Designing a minibinder against a PemK/MazF family toxin

The target is a type II toxin-antitoxin system PemK/MazF family toxin from Sporosarcina sp. BP05.

Target sequence: GRIVNVNYGENVGFEKNLTRPSIIVSVDSSNQSSGNVLVIPMTKKTNKAKGSRPFRLLKSQYLLLKSNYTGLAFDSVVQCEDIRSVSKARLGDLLDTVTEEDMKEIDKRLSYIIGL

Starting binder sequence: SENLSPEEAADLDDALIIKILIMMPTAVLDQPGMLPSEYGSPEQVDKMVRKQGRKLRERIGGNYSDATLRSIARNGIILVARLLRRKAEAEQ

The two are predicted to dock like this:
């Protein structure tokens, strides 16, 4: 599970504010063809506590703490319900790598999403 | 889908496609922990990937190349195999 910047904008480099840290969750590294990767976008923890409401995680979500990840600027919520396929061309800088323990928890949320 | 931009609607369609793709291979991956390399020859794996790519095209239309759909299908099969393995290990 590498954590990379991913450009979700219509044109690469056109809309910089659409770049979000995301987790690569499946890629066939033995395939030489240019292709797609499965990614899960993340959002800042503070985006989940707007207004007077306390912070809450949906059952499909998991919190990564920046104290465990030097490549993250913020505590970040992994939104497994937003899993998607993106072109490798949209991948930017490598920020960090998800720990095995956190990846197990993310996999539990993915299993929930797909009904396993 | 209310209040979604065309880009957000396209991303939602991709998320739905991924969920469908991931759910479709479960009958092919009915043995927990089985990886794509365990289906026999590389040709048999490629045949399965092409089959899943065709099913994906039937559901989402012709906006994606065959190579892209095969990439999505292969990644989905790999992900489902990992998730089934973790589920089997957790239930021991």
């Amino acid at each position: 599970g590498r954590i990379v910047n991913v450009n979700y904008g219509e044109n690469v480099g056109f809309e910089k504010n659409l770049t979000r840290p995301s987790i690569i969750v499946s890629v066939d590294s033995s395939n030489q063809s240019s292709g797609n990767v499965l990614v899960i976008p993340m959002t800042k923890k503070t985006n989940k506590a707007k207004g007077s409401r306390p912070f809450r995680l949906l059952k499909s979500q998991y919190l990564l703490l920046k104290s465990n990840y030097t490549g993250l600027a913020f505590d970040s919520v992994v939104q497994c319900e937003d899993i998607r396929s993106v072109s490798k061309a949209r991948l930017g800088d490598l920020l960090d790598t998800v720990t095995e323990e956190d990846m197990k928890e993310i996999d539990k949320r993915l299993s929930y999403i797909i009904g396993l | 889908s209310e209040n979604l931009s065309p880009e957000e609607a396209a991303d939602l369609d991709d998320a739905l496609i991924i969920k469908i793709l991931i759910m479709m291979p479960t009958a092919v991956l009915d043995q927990p922990g089985m990886l794509p390399s365990e289906y026999g020859s590389p040709e048999q794996v490629d045949k399965m990937v092409r089959k899943q790519g065709r099913k994906l095209r039937e559901r989402i239309g012709g906006n994606y190349s065959d190579a892209t759909l095969r990439s999505i299908a292969r990644n989905g099969i790999i992900l489902v195999a990992r998730l089934l393995r973790r589920k089997a290990e957790a239930e021991q």

All structures and binding effects described here are computed, not measured.

What happens when the starting binder receives Lys19Arg, Ile22Leu, Ser71Asn and Ile72Phe?

Prediction: The modelled interaction gets weaker, so the start remains the reference, the best design so far and the basis for each variant. In its helix 3, Ser71 hydrogen-bonds to the backbone of target Asn36, and Ile72 rests on target Ser85. In helix 1, Ile22 meets target Ile114 and Lys19 grazes target Ile113. The larger residues in helix 3 may fit badly, but the variant cannot be placed reliably.

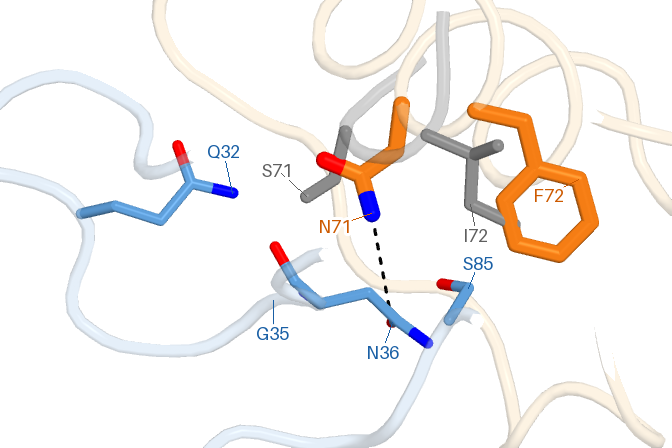
Ser71Asn and Ile72Phe near target Asn36 and Ser85, with old side chains gray, new ones orange and target residues blue. Each close-up shows one of several predicted models, with close polar atoms joined by dashes; the description keeps to bonds found in a majority of the models.

What does Ser71Glu do alone?

Prediction: Computed binding goes down, and no dependable pose emerges. Serine can donate a hydrogen bond to the backbone at target Asn36, whereas glutamate is longer, charged and normally only an acceptor, which may explain the loss.

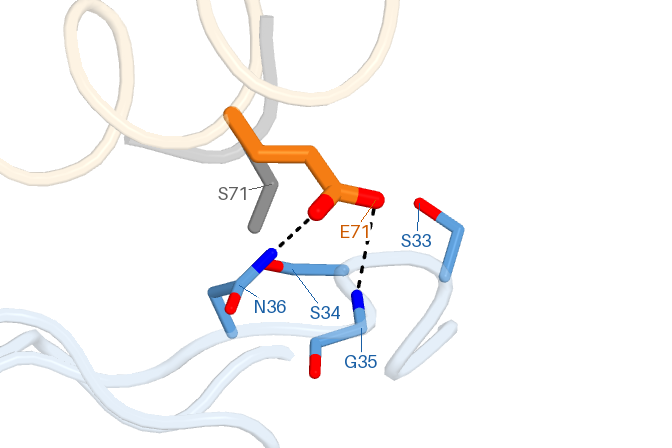
Ser71Glu beside target Ser34, Gly35 and Asn36.

How does the binder fare with Glu7Gln, Asp11Glu, Ser71Ala and Arg82Glu?

Prediction: It is a poorer predicted binder, of uncertain placement. Binder loop positions 7 and 11 have little contact in the reference, so helix 3 is the likelier cause. Ala71 lacks serine's hydroxyl, and Glu82 reverses the charge of an arginine that forms a salt bridge with target Asp107 and hydrogen-bonds to the backbone of target Val25.

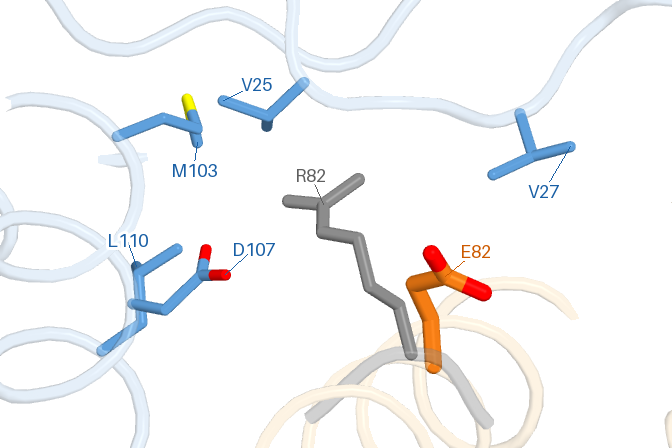
Arg82Glu near target Val25 and Asp107.

What follows from Thr68Ile, Arg82Asn, Leu83Glu and Leu84Met, all in helix 3?

Prediction: The modelled interaction gets much weaker, with no trustworthy pose. Binder Leu83 normally lies against target Asp107, Leu110, Ile114 and Leu116, a largely hydrophobic patch with an acidic edge that probably disfavors glutamate. Binder Asn82 cannot replace arginine's salt bridge either. The other mutations affect a light touch on target Asn36 and packing against target Leu116.

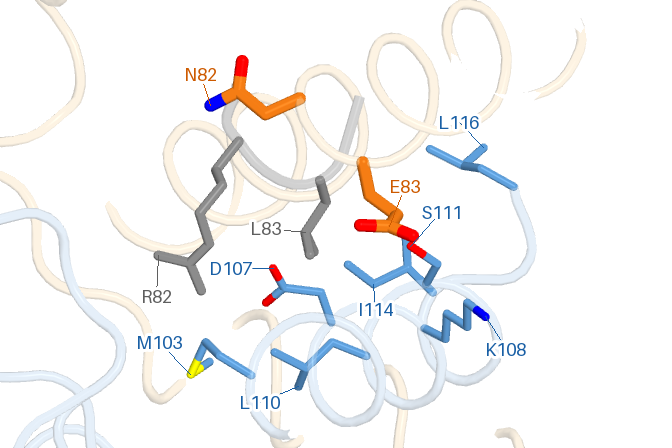
Leu83Glu and Arg82Asn near target Asp107, Leu110, Ile114 and Leu116.

What is the effect of Ile18Thr, Ile22Thr and Met24Leu in helix 1, with Gly76Val in helix 3?

Prediction: Computed binding goes up, and this variant becomes the reference. Binder Ile18 had packed against target Leu38 and Ile83 to Ser85, and binder Ile22 against target Ile114, yet both threonines only brush the surface. Binder Val76 grazes target Leu38 as glycine did, and Leu24 has no lasting contact. The pose shifts, and binder Lys87 leaves target Leu116. These contacts do not explain the gain, though the binder may sit better as a whole.

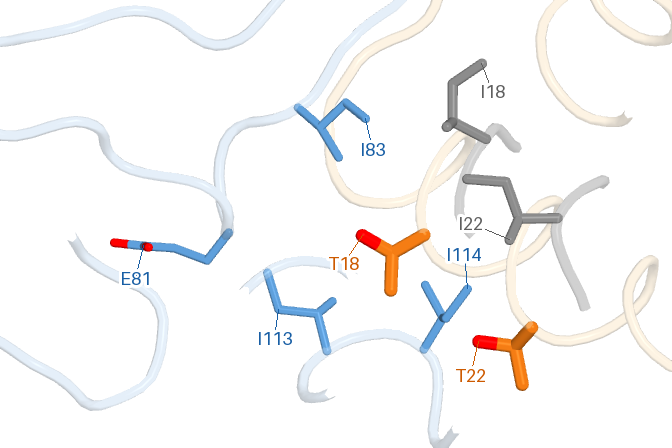
Ile18Thr and Ile22Thr near target Ile83, Ile113 and Ile114, with the old binder overlaid on the new pose.

How does Pro25Arg in helix 1 compare with this reference?

Prediction: The modelled interaction gets stronger, and the mutation is kept. Proline touched target Leu116. Arginine retains that contact, lies against target Ile114 and hydrogen-bonds to its backbone. A long aliphatic stem ending in hydrogen-bond donors plausibly suits this mix of hydrophobic side chains and accessible backbone. Binder Leu12 and Leu79 also gain packing on target Ser85 and Leu110, respectively.

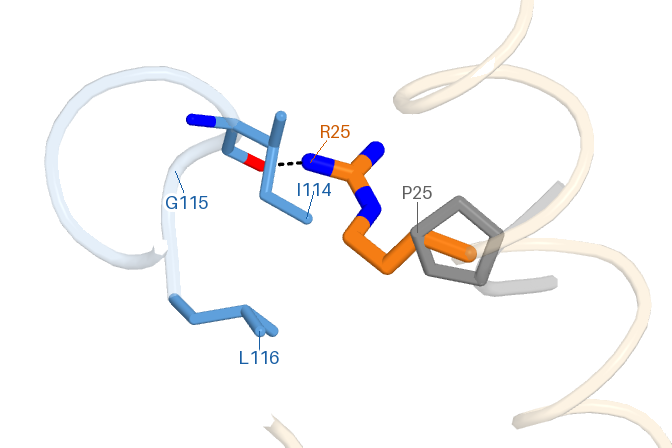
Pro25Arg beside target Ile114, Gly115 and Leu116.

What do Asn3His, Thr68Ser, Ser71Tyr and Leu83Gly do together?

Prediction: Computed binding drops sharply, and the pose is unresolved. Binder positions 3 and 68 had little or no contact. However, bulky tyrosine replaces a serine now bonded to target Ser34, and glycine removes the side chain covering target Asp107, Leu110 and Ile114. Either could be costly, and glycine may also loosen helix 3.

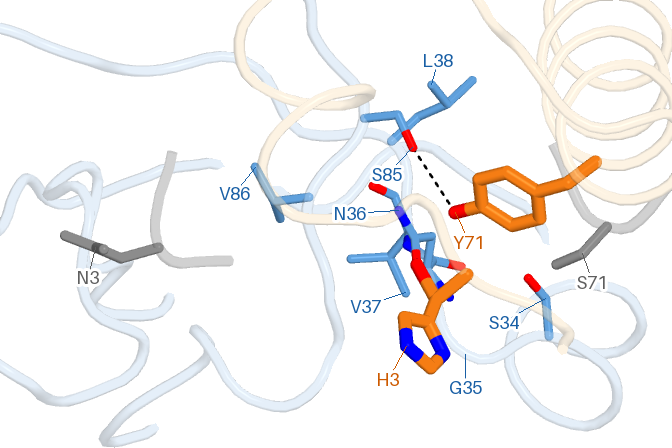
Ser71Tyr and Asn3His, shown with target Ser34, Asn36 and Ser85.

What comes of the loop mutation Ala10Tyr?

Prediction: The predicted effect is about neutral, and the reference stays. Alanine skims target Asn36 and Ser85, while tyrosine skims only Asn36, so the ring seems to find nothing to fill. Elsewhere, binder Ile78 gains contact with target Val27, but binder Arg74 loses its salt bridge to target Asp28, and the backbone of binder Asn75 its bond to target Ser26.

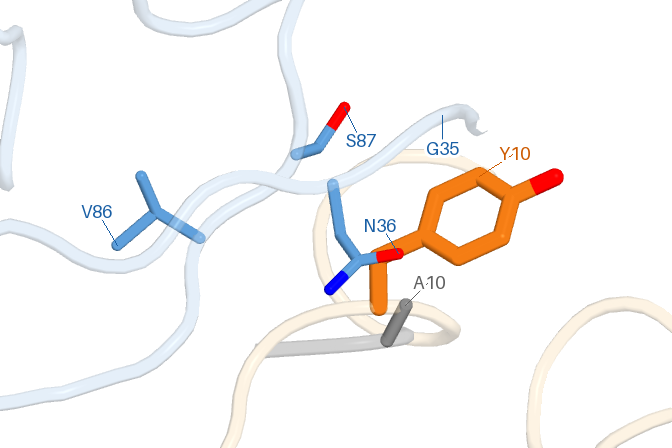
Ala10Tyr near target Gly35, Asn36 and Ser87.

How do Ser1Pro, Asp11Ala, Asn75Asp and Leu79Phe affect the design?

Prediction: It becomes a far poorer predicted binder. In the reference, binder Asp11 now forms a salt bridge with target Arg90 and bonds to the backbone of target Ser87, and alanine does neither. Binder Asp75 loses asparagine's bond to the backbone of target Asn36. Binder Phe79 adds target Val25 and Ile83 to its contacts, but the pose shifts and binder Leu12 loses its backbone pairing with target Ser85. The extra packing apparently cannot make up for these losses.

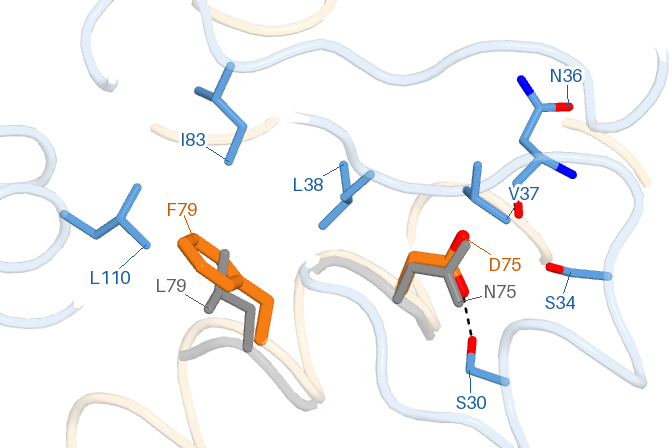
Asn75Asp and Leu79Phe near target Asn36, Leu38, Ile83 and Leu110.

What happens with Ala10Glu, Asp11Glu, Asp14Arg and Leu21Ile?

Prediction: The predicted effect is negative. In helix 1, binder Arg14 turns a like-charge encounter with target Asp82 into a salt bridge, but approaches the positive target Arg84. Binder Glu11 loses aspartate's contacts despite keeping its charge, suggesting that length matters, and binder Ile21 holds target Ile114 but loses target Ile83.

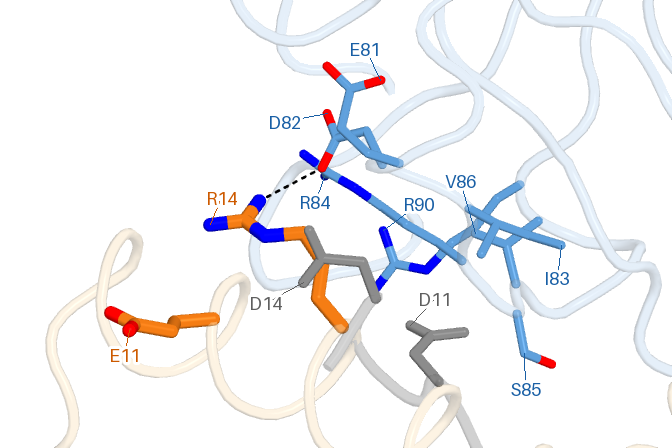
Asp14Arg and Asp11Glu near target Asp82, Arg84 and Arg90.

Where do Glu8Arg, Ile17Leu, Arg74Phe and Arg82Tyr leave the binder?

Prediction: The modelled interaction is much weaker, and the binder adopts a different pose. Its helix 1 residue Ile17 had nestled against target Leu38 and Ile83 to Ser85, whereas leucine finds no stable contact. The aromatic replacements remove salt bridges to target Asp28 and Asp107, although binder Tyr82 still hydrogen-bonds to the latter and Phe74 meets target Ser85. No single cause can be separated out.

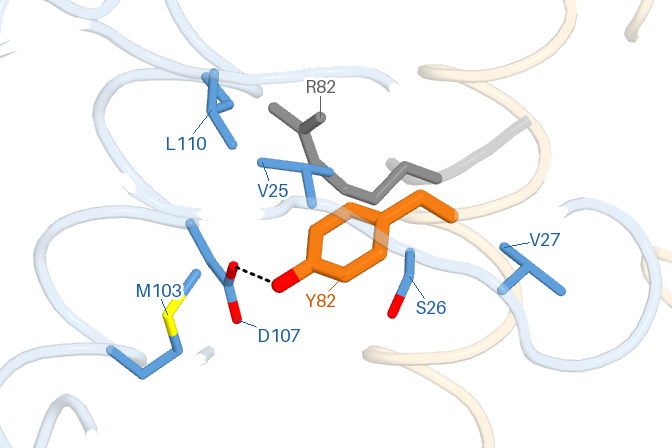
Arg82Tyr near target Val25, Val27 and Asp107, with the old binder overlaid on the new pose.

What results from Leu12Ile, Ile17Phe, Arg82Glu and Leu84Lys?

Prediction: Computed binding falls steeply, leaving no reliable pose. Isoleucine's branching might disturb the backbone pairing with target Ser85, and phenylalanine might crowd target Leu38 and Ile83. Glutamate would face the acidic target Asp107, while lysine would bring charge to hydrophobic target Leu116.

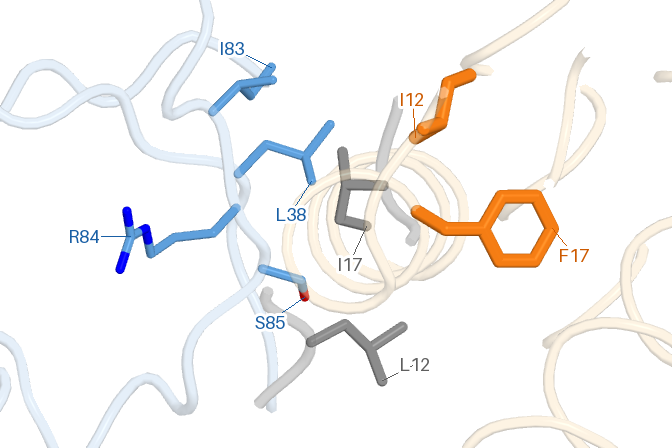
Ile17Phe and Leu12Ile near target Leu38, Ile83 and Ser85, with the variant overlaid on the earlier pose.

What about Asp13Glu paired with Arg82Glu?

Prediction: The predicted effect is strongly negative, and the binder's position is uncertain. Asp13Glu is a mild change to a loop residue that only grazes target Ile83 and Arg84. The likelier cause is Arg82Glu, which would forfeit the bond to target Val25 and turn attraction to target Asp107 into repulsion.

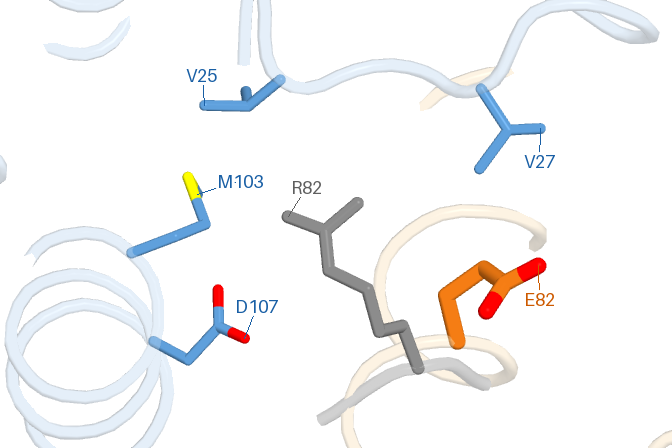
Arg82Glu with target Val25, Val27, Met103 and Asp107.

How does a variant with Leu12Pro and Asn75Asp perform?

Prediction: It is a poorer predicted binder. Proline has no backbone NH, and the pairing with target Ser85 disappears, as do the links from neighboring binder Asp11 to target Ser87 and Arg90. Binder Asp75 still lies on target Ser26 and Leu38, but bonds to target Ser30 instead of the Asn36 backbone, probably because it lacks asparagine's amide donor. New packing by binder Thr18 and Ile72 does not appear to compensate.

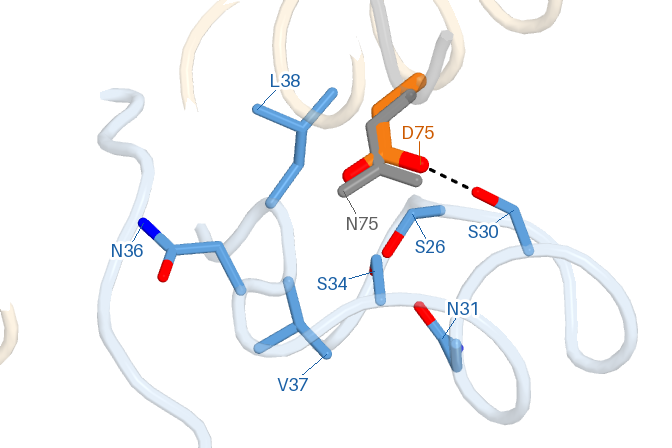
Asn75Asp near target Ser26, Ser30, Asn36 and Leu38.

What do Val28Leu in helix 1 and Gln31Met in the following loop bring?

Prediction: The variant is a better predicted binder and becomes the reference. Neither position contacts the target consistently, before or after. The backbone of binder Ala9 gains a bond to target Arg90, while binder Asp11 loses its bond to target Ser87 and binder Leu21 leaves target Ile83. The contacts give no clear explanation, so the effect may be indirect.

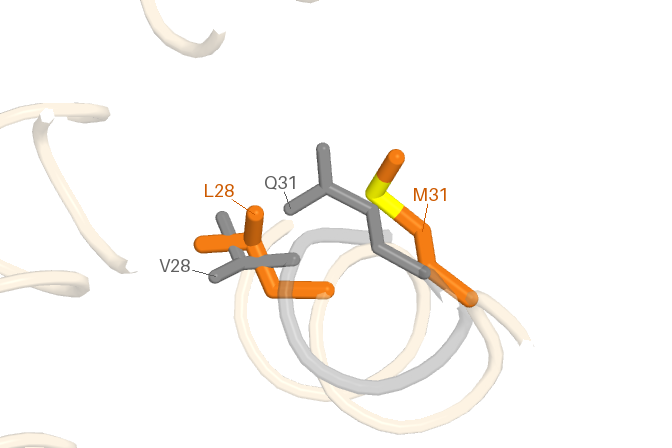
Val28Leu and Gln31Met, with no target residue near enough to draw.

What is the result of Asp14Glu, Thr18Gln, Leu29Val and Ile72Val?

Prediction: Computed binding goes far down. Binder Glu14 keeps the like-charge encounter with target Asp82 but loses the packing, and binder position 72 trades target Asn36 for Ser85. Binder positions 18 and 29 remain marginal contacts. Although binder Leu83 gains target Leu116, the loop residues Glu8 and Ala9 lose contacts with target Ser87, Ala89 and Arg90, which may account for part of the drop.

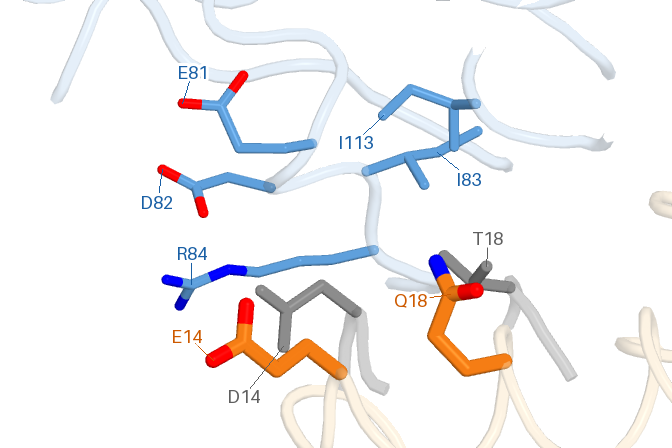
Asp14Glu and Thr18Gln near target Asp82, Ile83 and Ile113.

The best design overall carries Ile18Thr, Ile22Thr, Met24Leu, Pro25Arg, Val28Leu, Gln31Met and Gly76Val. It is a far better predicted binder than the start, with a confidently modelled interface.

Final binder sequence: SENLSPEEAADLDDALITKILTMLRTALLDMPGMLPSEYGSPEQVDKMVRKQGRKLRERIGGNYSDATLRSIARNVIILVARLLRRKAEAEQ

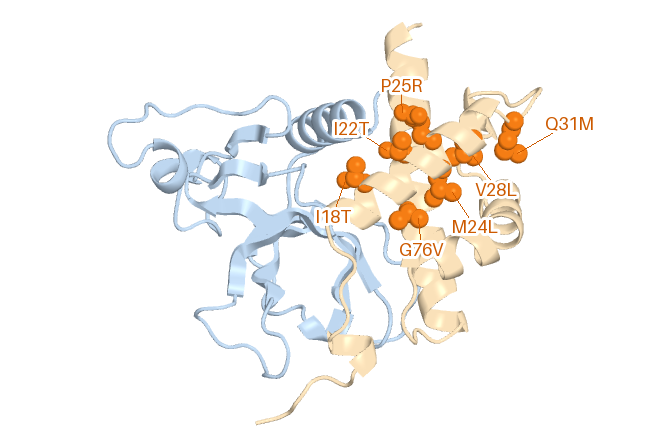
The final complex, with the target pale blue, the binder pale orange and side chains that differ from the start as orange spheres.

The predictions favor aliphatic side chains over the target's hydrophobic surface. Binder Ile17, Val76 and Leu79 gather around target Leu38, while binder Leu21, Leu83 and Leu84 cover the patch formed by target Leu110, Ile114 and Leu116. Beside that patch, arginine at binder position 25 adds a backbone hydrogen bond and is the only gain traced to a single mutation.

Around this core, the predictions favor well-matched polar groups: binder Arg82 and Arg86 facing target Asp107, a short acid at binder position 11 facing target Arg90, and an amide at binder position 75 for the backbone of target Asn36. They also favor keeping the small binder Ser71, and Leu12 with its backbone paired to target Ser85.

The changes to avoid are replacing binder Arg82 or Ser71, putting glutamate or glycine at binder position 83, and introducing Asp75 or Pro12. Apart from Ser71Glu, these warnings rest on combined mutations, so each one's share of the predicted loss is an inference.